# Substitutions in a minibinder against a Pseudomonadota acyltransferase

The target is an acyltransferase from Pseudomonadota.

Target sequence: MHYSRPSDFERFVLKEDSDSVEVDTSEACRLAAFSMLRQAARSVEIVSRGLDPQIYDNAEFCDAVSQLVVGSRRARVRVLIRDVEPVVKSGHRLVPIAQRLPTFIELRVPAREYDEYNSAFLVVDGAGVIYRRLSDRFEATVNFNNPHMARDLVRQFEEMWQTAVPDINLRRSHL

Starting binder sequence: MPIDPEEMSEEDVRELFPRVRAAILARGEEVDDESIVRVLEDEHSADRSNPDFMWLFAFLLYLAAH

Computed backbone of the complex, before any changes:
Amino acid sequence: MHYSRPSDFERFVLKEDSDSVEVDTSEACRLAAFSMLRQAARSVEIVSRGLDPQIYDNAEFCDAVSQLVVGSRRARVRVLIRDVEPVVKSGHRLVPIAQRLPTFIELRVPAREYDEYNSAFLVVDGAGVIYRRLSDRFEATVNFNNPHMARDLVRQFEEMWQTAVPDINLRRSHL
Amino acid sequence: MPIDPEEMSEEDVRELFPRVRAAILARGEEVDDESIVRVLEDEHSADRSNPDFMWLFAFLLYLAAH
Repeated sequence: MHYSRPSDFERFVLKEDSDSVEVDTSEACRLAAFSMLRQAARSVEIVSRGLDPQIYDNAEFCDAVSQLVVGSRRARVRVLIRDVEPVVKSGHRLVPIAQRLPTFIELRVPAREYDEYNSAFLVVDGAGVIYRRLSDRFEATVNFNNPHMARDLVRQFEEMWQTAVPDINLRRSHL
Repeated sequence: MPIDPEEMSEEDVRELFPRVRAAILARGEEVDDESIVRVLEDEHSADRSNPDFMWLFAFLLYLAAH
């Protein structure tokens, strides 16, 4: 039996705990994402429809992203956003951070040939995974140490990333 | 004050931050990303193409928020 309780993710250790946990709420996804990010040391890959505000648009997650960058000069956070309209319209706390620190945090839009890609995921340090088969739902598999799955997801990410481009509205000049 | 981001440790940045903050406040400015960059540019250490400079900037900004 799998549980989606906040305290359960507080005790999970990135790259050590290989249990798969099934969750189905945005709150469980948010707590899992925070717990993984606060343990990150090098790499984060995110595939999202609209940067999942219920998961990522909060102070705890965004502070963890900042701490990753501060703690490692080689750290990189890369984010694919398939639908930027909600992000531009409503804002997102990660966007101004990425705009100020583009060496470390990059946001791109996949090419239109990937319009039918419907999944969403987070990979941390090539091991931690939060995978949602449908990007508009919160049913997810959470695993703090699944390098095989992480590698497969990162390959999918890299394929989309190579032709992805920054969005002009997310890089808007203040002039 | 000479700043060499390639050779700075976390401890060095934590020791630097109060001096950067004091310089900003002495200018009558708020501590934010623009004022931090301005102080770093005035000390001739700004190079946005240099990852070590960007790390220094990210760390100072983090310290300003905490």

All structures and binding effects described here are computed predictions that only experiments could confirm.

1. The first design changes the binder from E to K at position 7 and from F to V at position 59, which together are expected to help greatly. The starting binder cannot be placed reliably on the target, whereas this one sets V59, in helix 3, against target V70. K7, in a loop, finds no lasting partner. The smaller hydrophobic side chain may let the helix settle, although neither substitution is tested alone. Both enter the parent sequence, the best design so far.

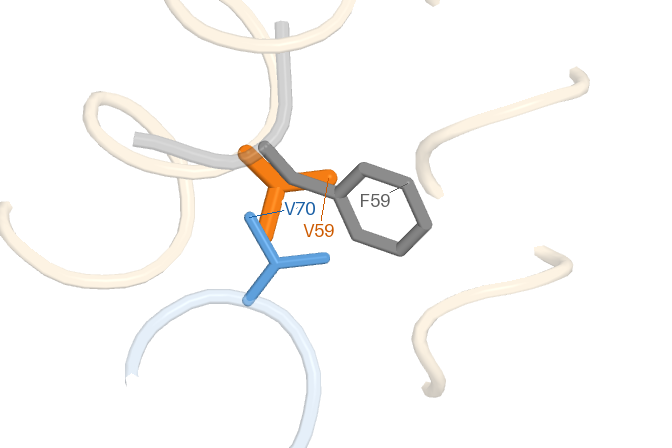
F to V at binder position 59 beside target V70, with the old side chain gray, the new one orange and the target residue blue. In every panel, a dashed line is a polar contact in that particular model; the description keeps to bonds found in a majority of the models.

2. Substituting A to E at position 65 is expected to help. The alanine, at the end of helix 3, has no consistent contact with the target, while glutamate forms a salt bridge with target R100. Its added reach and negative charge probably account for the gain, and E65 joins the parent sequence.

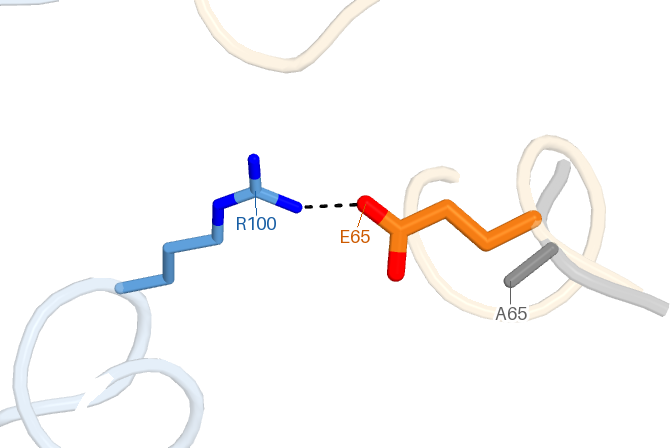
A to E at binder position 65, with target R100.

3. S to N at position 9, combined with I to V at position 24, is expected to make little difference. Loop residue 9 only grazes target R73 as either serine or asparagine, and residue 24, in helix 1, engages the target in neither form. The parent sequence is unchanged.

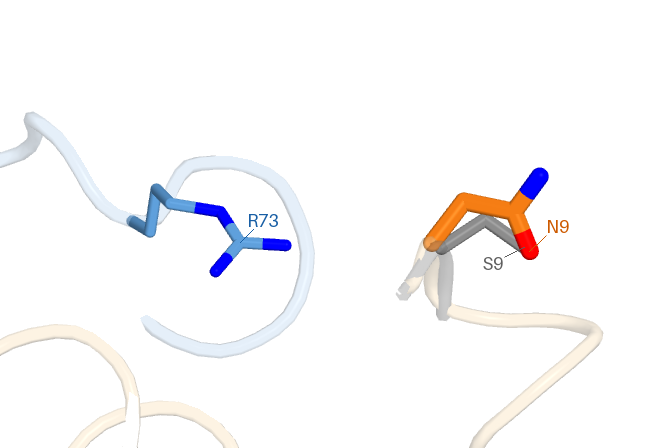
S to N at binder position 9, with target R73.

4. The pair E to D at position 10 and R to A at position 38 is expected to hurt. E10, in helix 1, rests against target V70, and aspartate, one methylene shorter, loses that contact. Residue 38 has no stable target contact before or after, but removing its arginine could affect helix 2, so the cause is uncertain. Neither is kept.

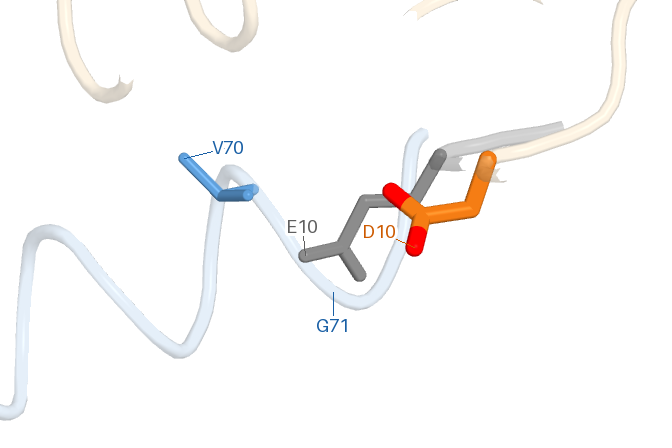
E to D at binder position 10, with target V70 and G71.

5. With E to A at position 15, predicted binding stays about the same. Neither side chain at this helix 1 position holds a contact with the target, which suggests that the charge here matters little to recognition. The parent sequence retains E15.

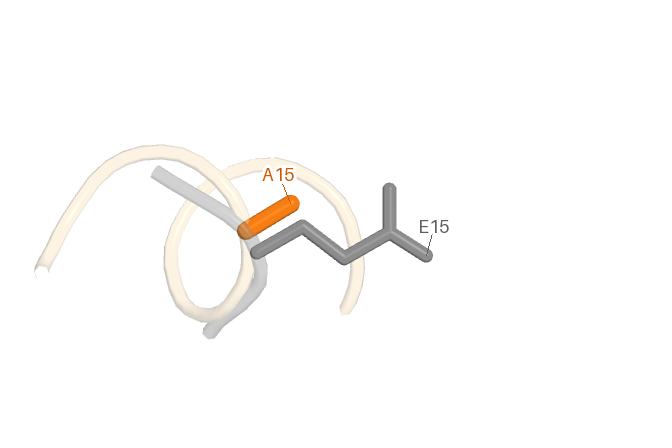
E to A at binder position 15, with no target residue near enough to draw.

6. Changing E to V at position 34 is expected to be neutral. The helix 2 glutamate has no regular partner on the target, and valine only brushes target R172. Elsewhere, binder R48 gains a hydrogen bond to the backbone of target L175, but these additions bring no clear benefit and the design is set aside.

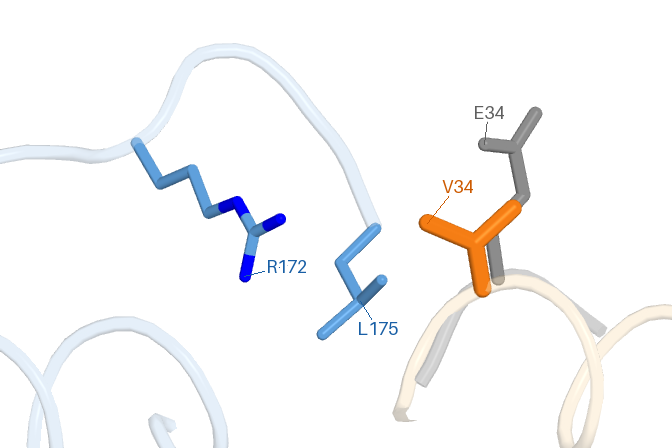
E to V at binder position 34, with target R172 and L175.

7. E to V at position 34 returns alongside V to M at position 37, and the combination is expected to help. Both helix 2 positions go from no sustained contact to a light touch on target L175, and binder R48 again bonds to that residue's backbone. Since V34 and the R48 bond are neutral in design 6, M37 appears to make the difference, at least beside V34. Its long nonpolar side chain may suit the leucine, though so faint a contact is a thin explanation. Both substitutions pass into the parent sequence.

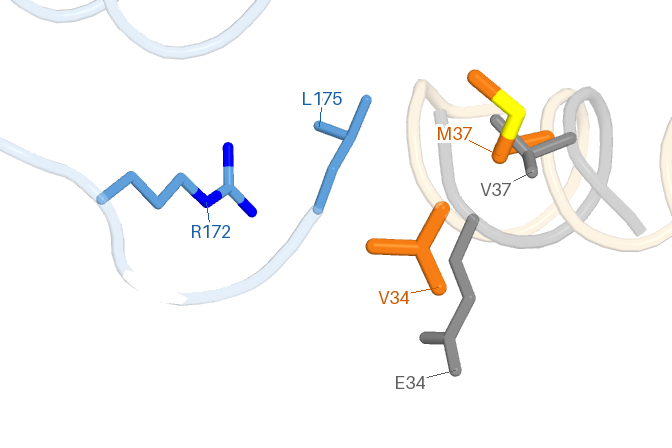
E to V at binder position 34 and V to M at position 37, with target R172 and L175.

8. Together, D to W at position 52 and H to N at position 66 are expected to hurt severely. In the parent sequence, D52 in helix 3 forms a salt bridge with target R73, and the terminal H66 hydrogen-bonds to target D63. The altered binder has no dependable placement on the target. Losing the charge pair is a plausible cause, but this design cannot separate the two substitutions, and both are dropped.

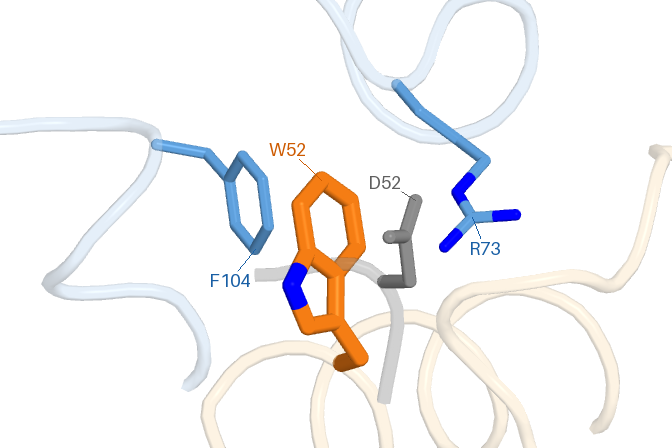
D to W at binder position 52, with target R73 and F104.

9. D to L at position 33 is expected to hurt. The helix 2 aspartate lies against target R100 and L175 and makes a salt bridge with target R172. Leucine keeps the first two contacts and adds target H174, but it cannot pair with a charge. The extra packing apparently fails to repay the lost salt bridge, so D33 stays.

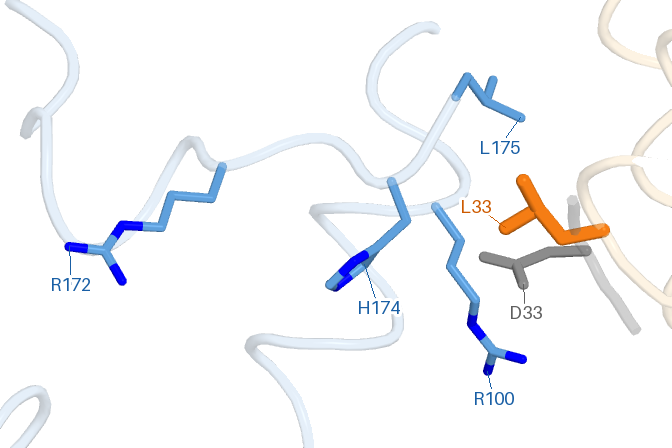
D to L at binder position 33, with target R100, R172, H174 and L175.

10. A single substitution, L to M at position 61, is expected to hurt greatly. Both side chains sit against target R100 from helix 3, so the contacts do not explain the loss. Branched leucine may offer a firmer surface to the arginine than flexible methionine does. L61 is retained.

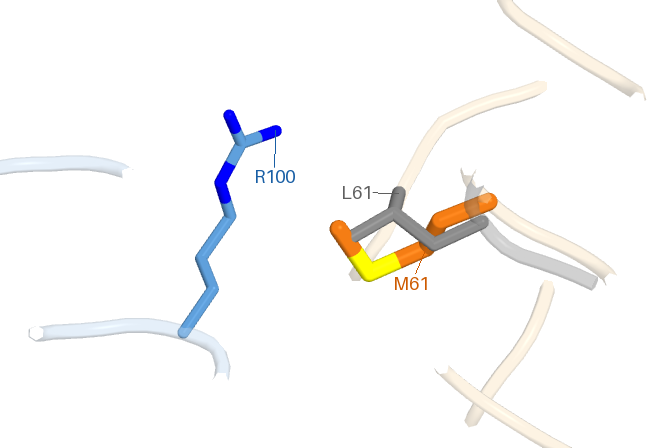
L to M at binder position 61, with target R100.

11. Combining M to Y at position 8 with M to W at position 54 is expected to hurt badly. Loop residue 8 keeps its hydrogen bond to target R73, made through the binder's backbone. In helix 3, M54 meets both T103 and F104 of the target, whereas tryptophan meets only F104. The rigid ring may fit this surface less well, although the tyrosine could also contribute. Neither is carried forward.

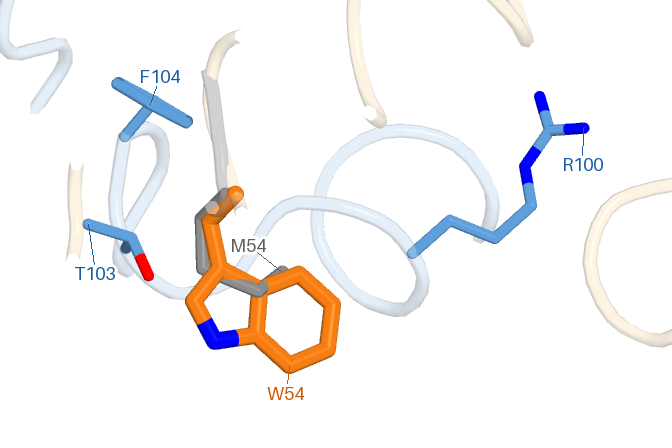
M to W at binder position 54, with target R100, T103 and F104.

12. This design carries E to D at position 65 and H to Y at position 66, which are expected to hurt substantially. The shorter D65 still forms a salt bridge with target R100. Tyrosine, however, only skims target D63, to which histidine makes a hydrogen bond. That lost bond is the most visible change, though a less favorable salt bridge geometry cannot be excluded. The parent sequence keeps E65 and H66.

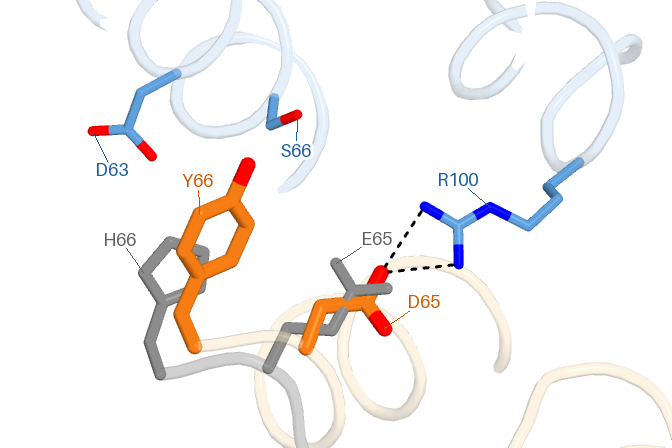
H to Y at binder position 66 and E to D at position 65, with target D63, S66 and R100.

13. E to Q at position 10 with F to W at position 57 is expected to hurt greatly. Residue 10 trades packing against target V70 for a hydrogen bond to its backbone. In helix 3, W57 keeps the phenylalanine's contacts with target L101 and L175 and adds R100. Meanwhile, binder D33 loses its contact with target R100, and binder A58 loses target L101. The larger ring may crowd its neighbors away, but its effect is not isolated. Both are discarded.

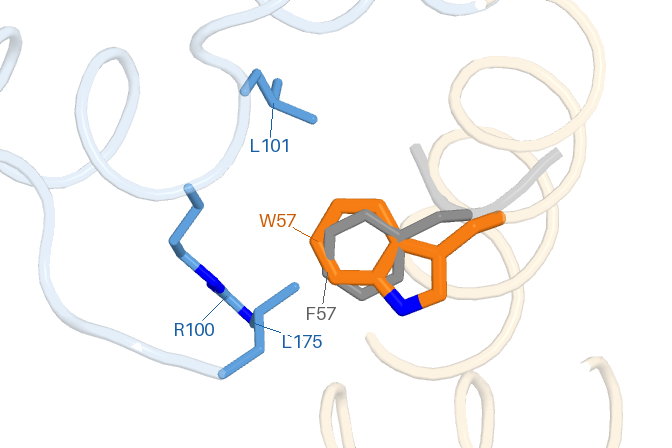
F to W at binder position 57, with target R100, L101 and L175.

14. In the binder's N-terminal loop, P to W at position 5 and S to Y at position 9 are expected to hurt sharply. The backbone of residue 5 still hydrogen-bonds to target R73, and residue 9 still brushes the same arginine, so the contacts leave the result unexplained. Losing proline's rigidity or adding bulky rings might unsettle the loop. The parent sequence stands.

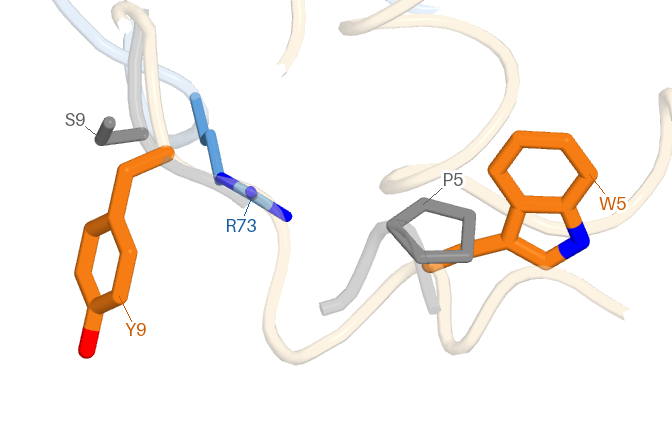
P to W at binder position 5 and S to Y at position 9, with target R73.

15. Pairing D to Y at position 33 with R to D at position 48 is expected to hurt. Tyrosine stays against target R100 and L175 but gives up the salt bridge with R172, and loop residue 48 loses its hydrogen bond to the backbone of target L175. Either loss could matter, and the first agrees with design 9 in suggesting a preference for negative charge at position 33. Neither substitution is adopted.

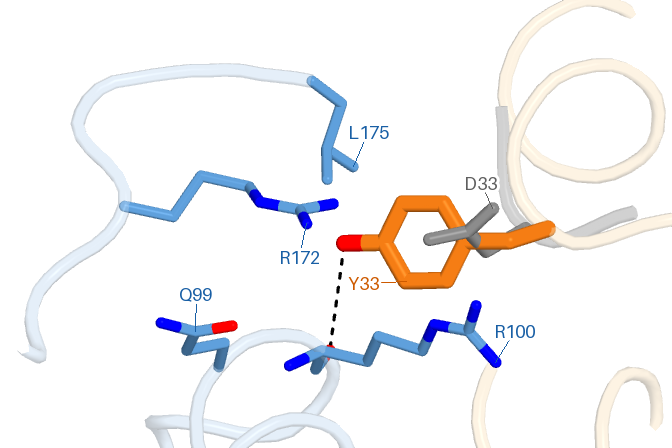
D to Y at binder position 33, with target Q99, R100, R172 and L175.

16. On its own, D to W at position 52 is expected to hurt severely. With the aspartate that pairs with target R73 replaced, the binder again cannot be positioned reliably. This substitution is therefore enough to produce a loss like that of design 8, whether through the missing charge, the added bulk or both. D52 remains.

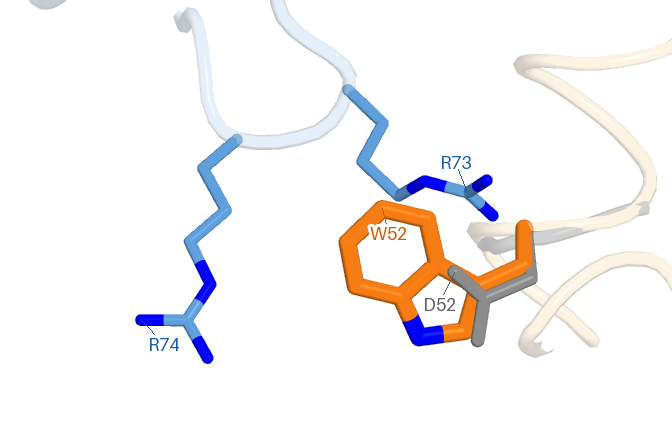
D to W at binder position 52, laid onto the earlier design's pose, with target R73 and R74.

17. W to F at position 55 and H to Q at position 66 are jointly expected to hurt a great deal. W55, in helix 3, hydrogen-bonds to the target backbone at V69 and V70 and leans on R73 and F104. Phenylalanine, which lacks the indole NH, contacts target V70, S72 and R73 but loses the hydrogen bonding and F104. Q66 also lets go of target D63. The penalty may arise at either site, and both are rejected.

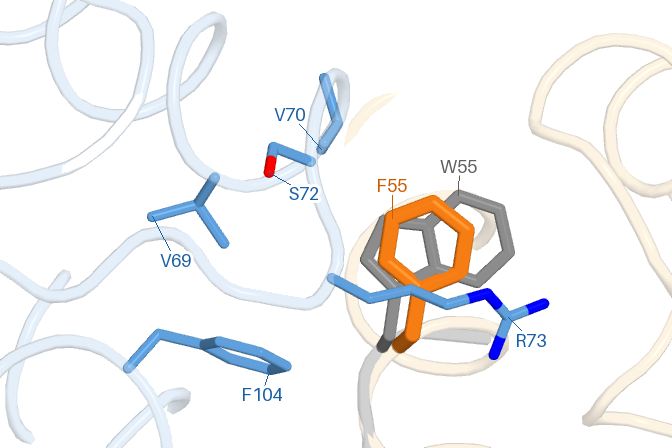
W to F at binder position 55, with target V69, V70, S72, R73 and F104.

18. E to I at position 41 plus N to D at position 50 is expected to leave binding much as it is. Residue 41 in helix 2 and residue 50 in the following loop make no persistent target contact in either form, which probably explains their tolerance of altered charge. Neither is taken up.

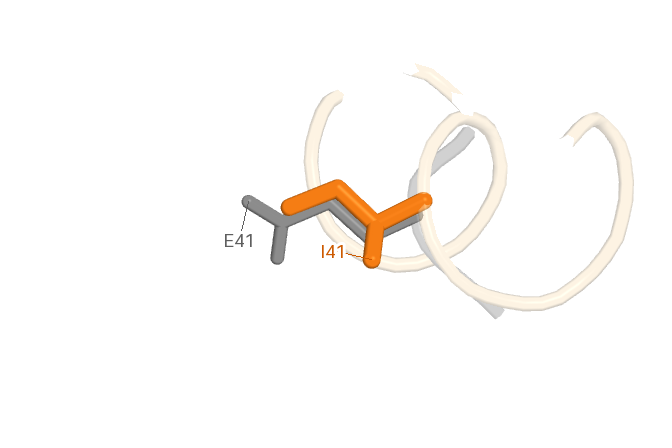
E to I at binder position 41, with no target residue near enough to draw.

The best binder overall is design 7, which has a confidently modelled interface and is expected to bind far better than the start. It carries E to K at position 7, E to V at position 34, V to M at position 37, F to V at position 59 and A to E at position 65.

Final binder sequence: MPIDPEKMSEEDVRELFPRVRAAILARGEEVDDVSIMRVLEDEHSADRSNPDFMWLFAVLLYLAEH

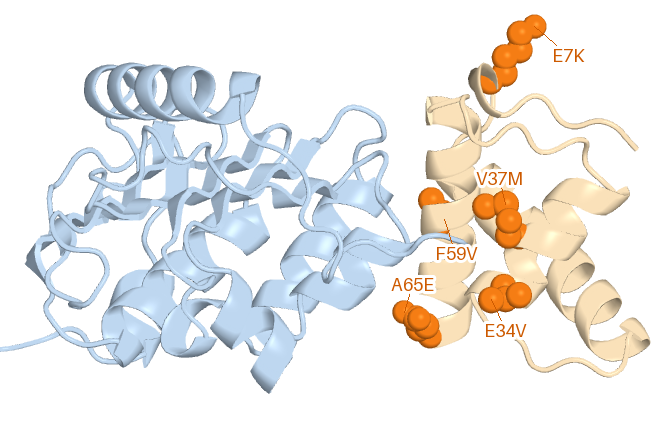
The final complex, with the target pale blue, the binder pale orange and the side chains that differ from the start as orange spheres.

The predictions favor a binder that meets this target's arginines with acidic side chains: D52 for target R73, D33 for target R172 and E65 for target R100. A single substitution supports each of these preferences.

They also favor a closely fitted, largely hydrophobic face on helix 3. Binder V59 lies against target V70, M54 against T103 and F104, F57 against L101 and L175, A58 against L101, and L61 against R100. From helix 2, M37 alongside V34 is expected to help near target L175.

Hydrogen bonds complete the modelled interface. Binder W55 bonds to the target backbone at V69 and V70, H66 to D63, and Y62, which is never varied, to D63 and Q67. Binder R48 reaches the backbone of target L175, while the backbones of binder P5 and M8 hold target R73.

The predictions disfavor replacing the paired acids with uncharged side chains, and even the conservative exchange of leucine for methionine at position 61. Paired substitutions also argue, less directly, against larger rings at binder positions 54 and 57, aromatic residues in the N-terminal loop, and replacing E10, W55 or H66. The substitutions tried at positions 15, 24, 41 and 50, which do not engage the target, are expected neither to help nor to hurt.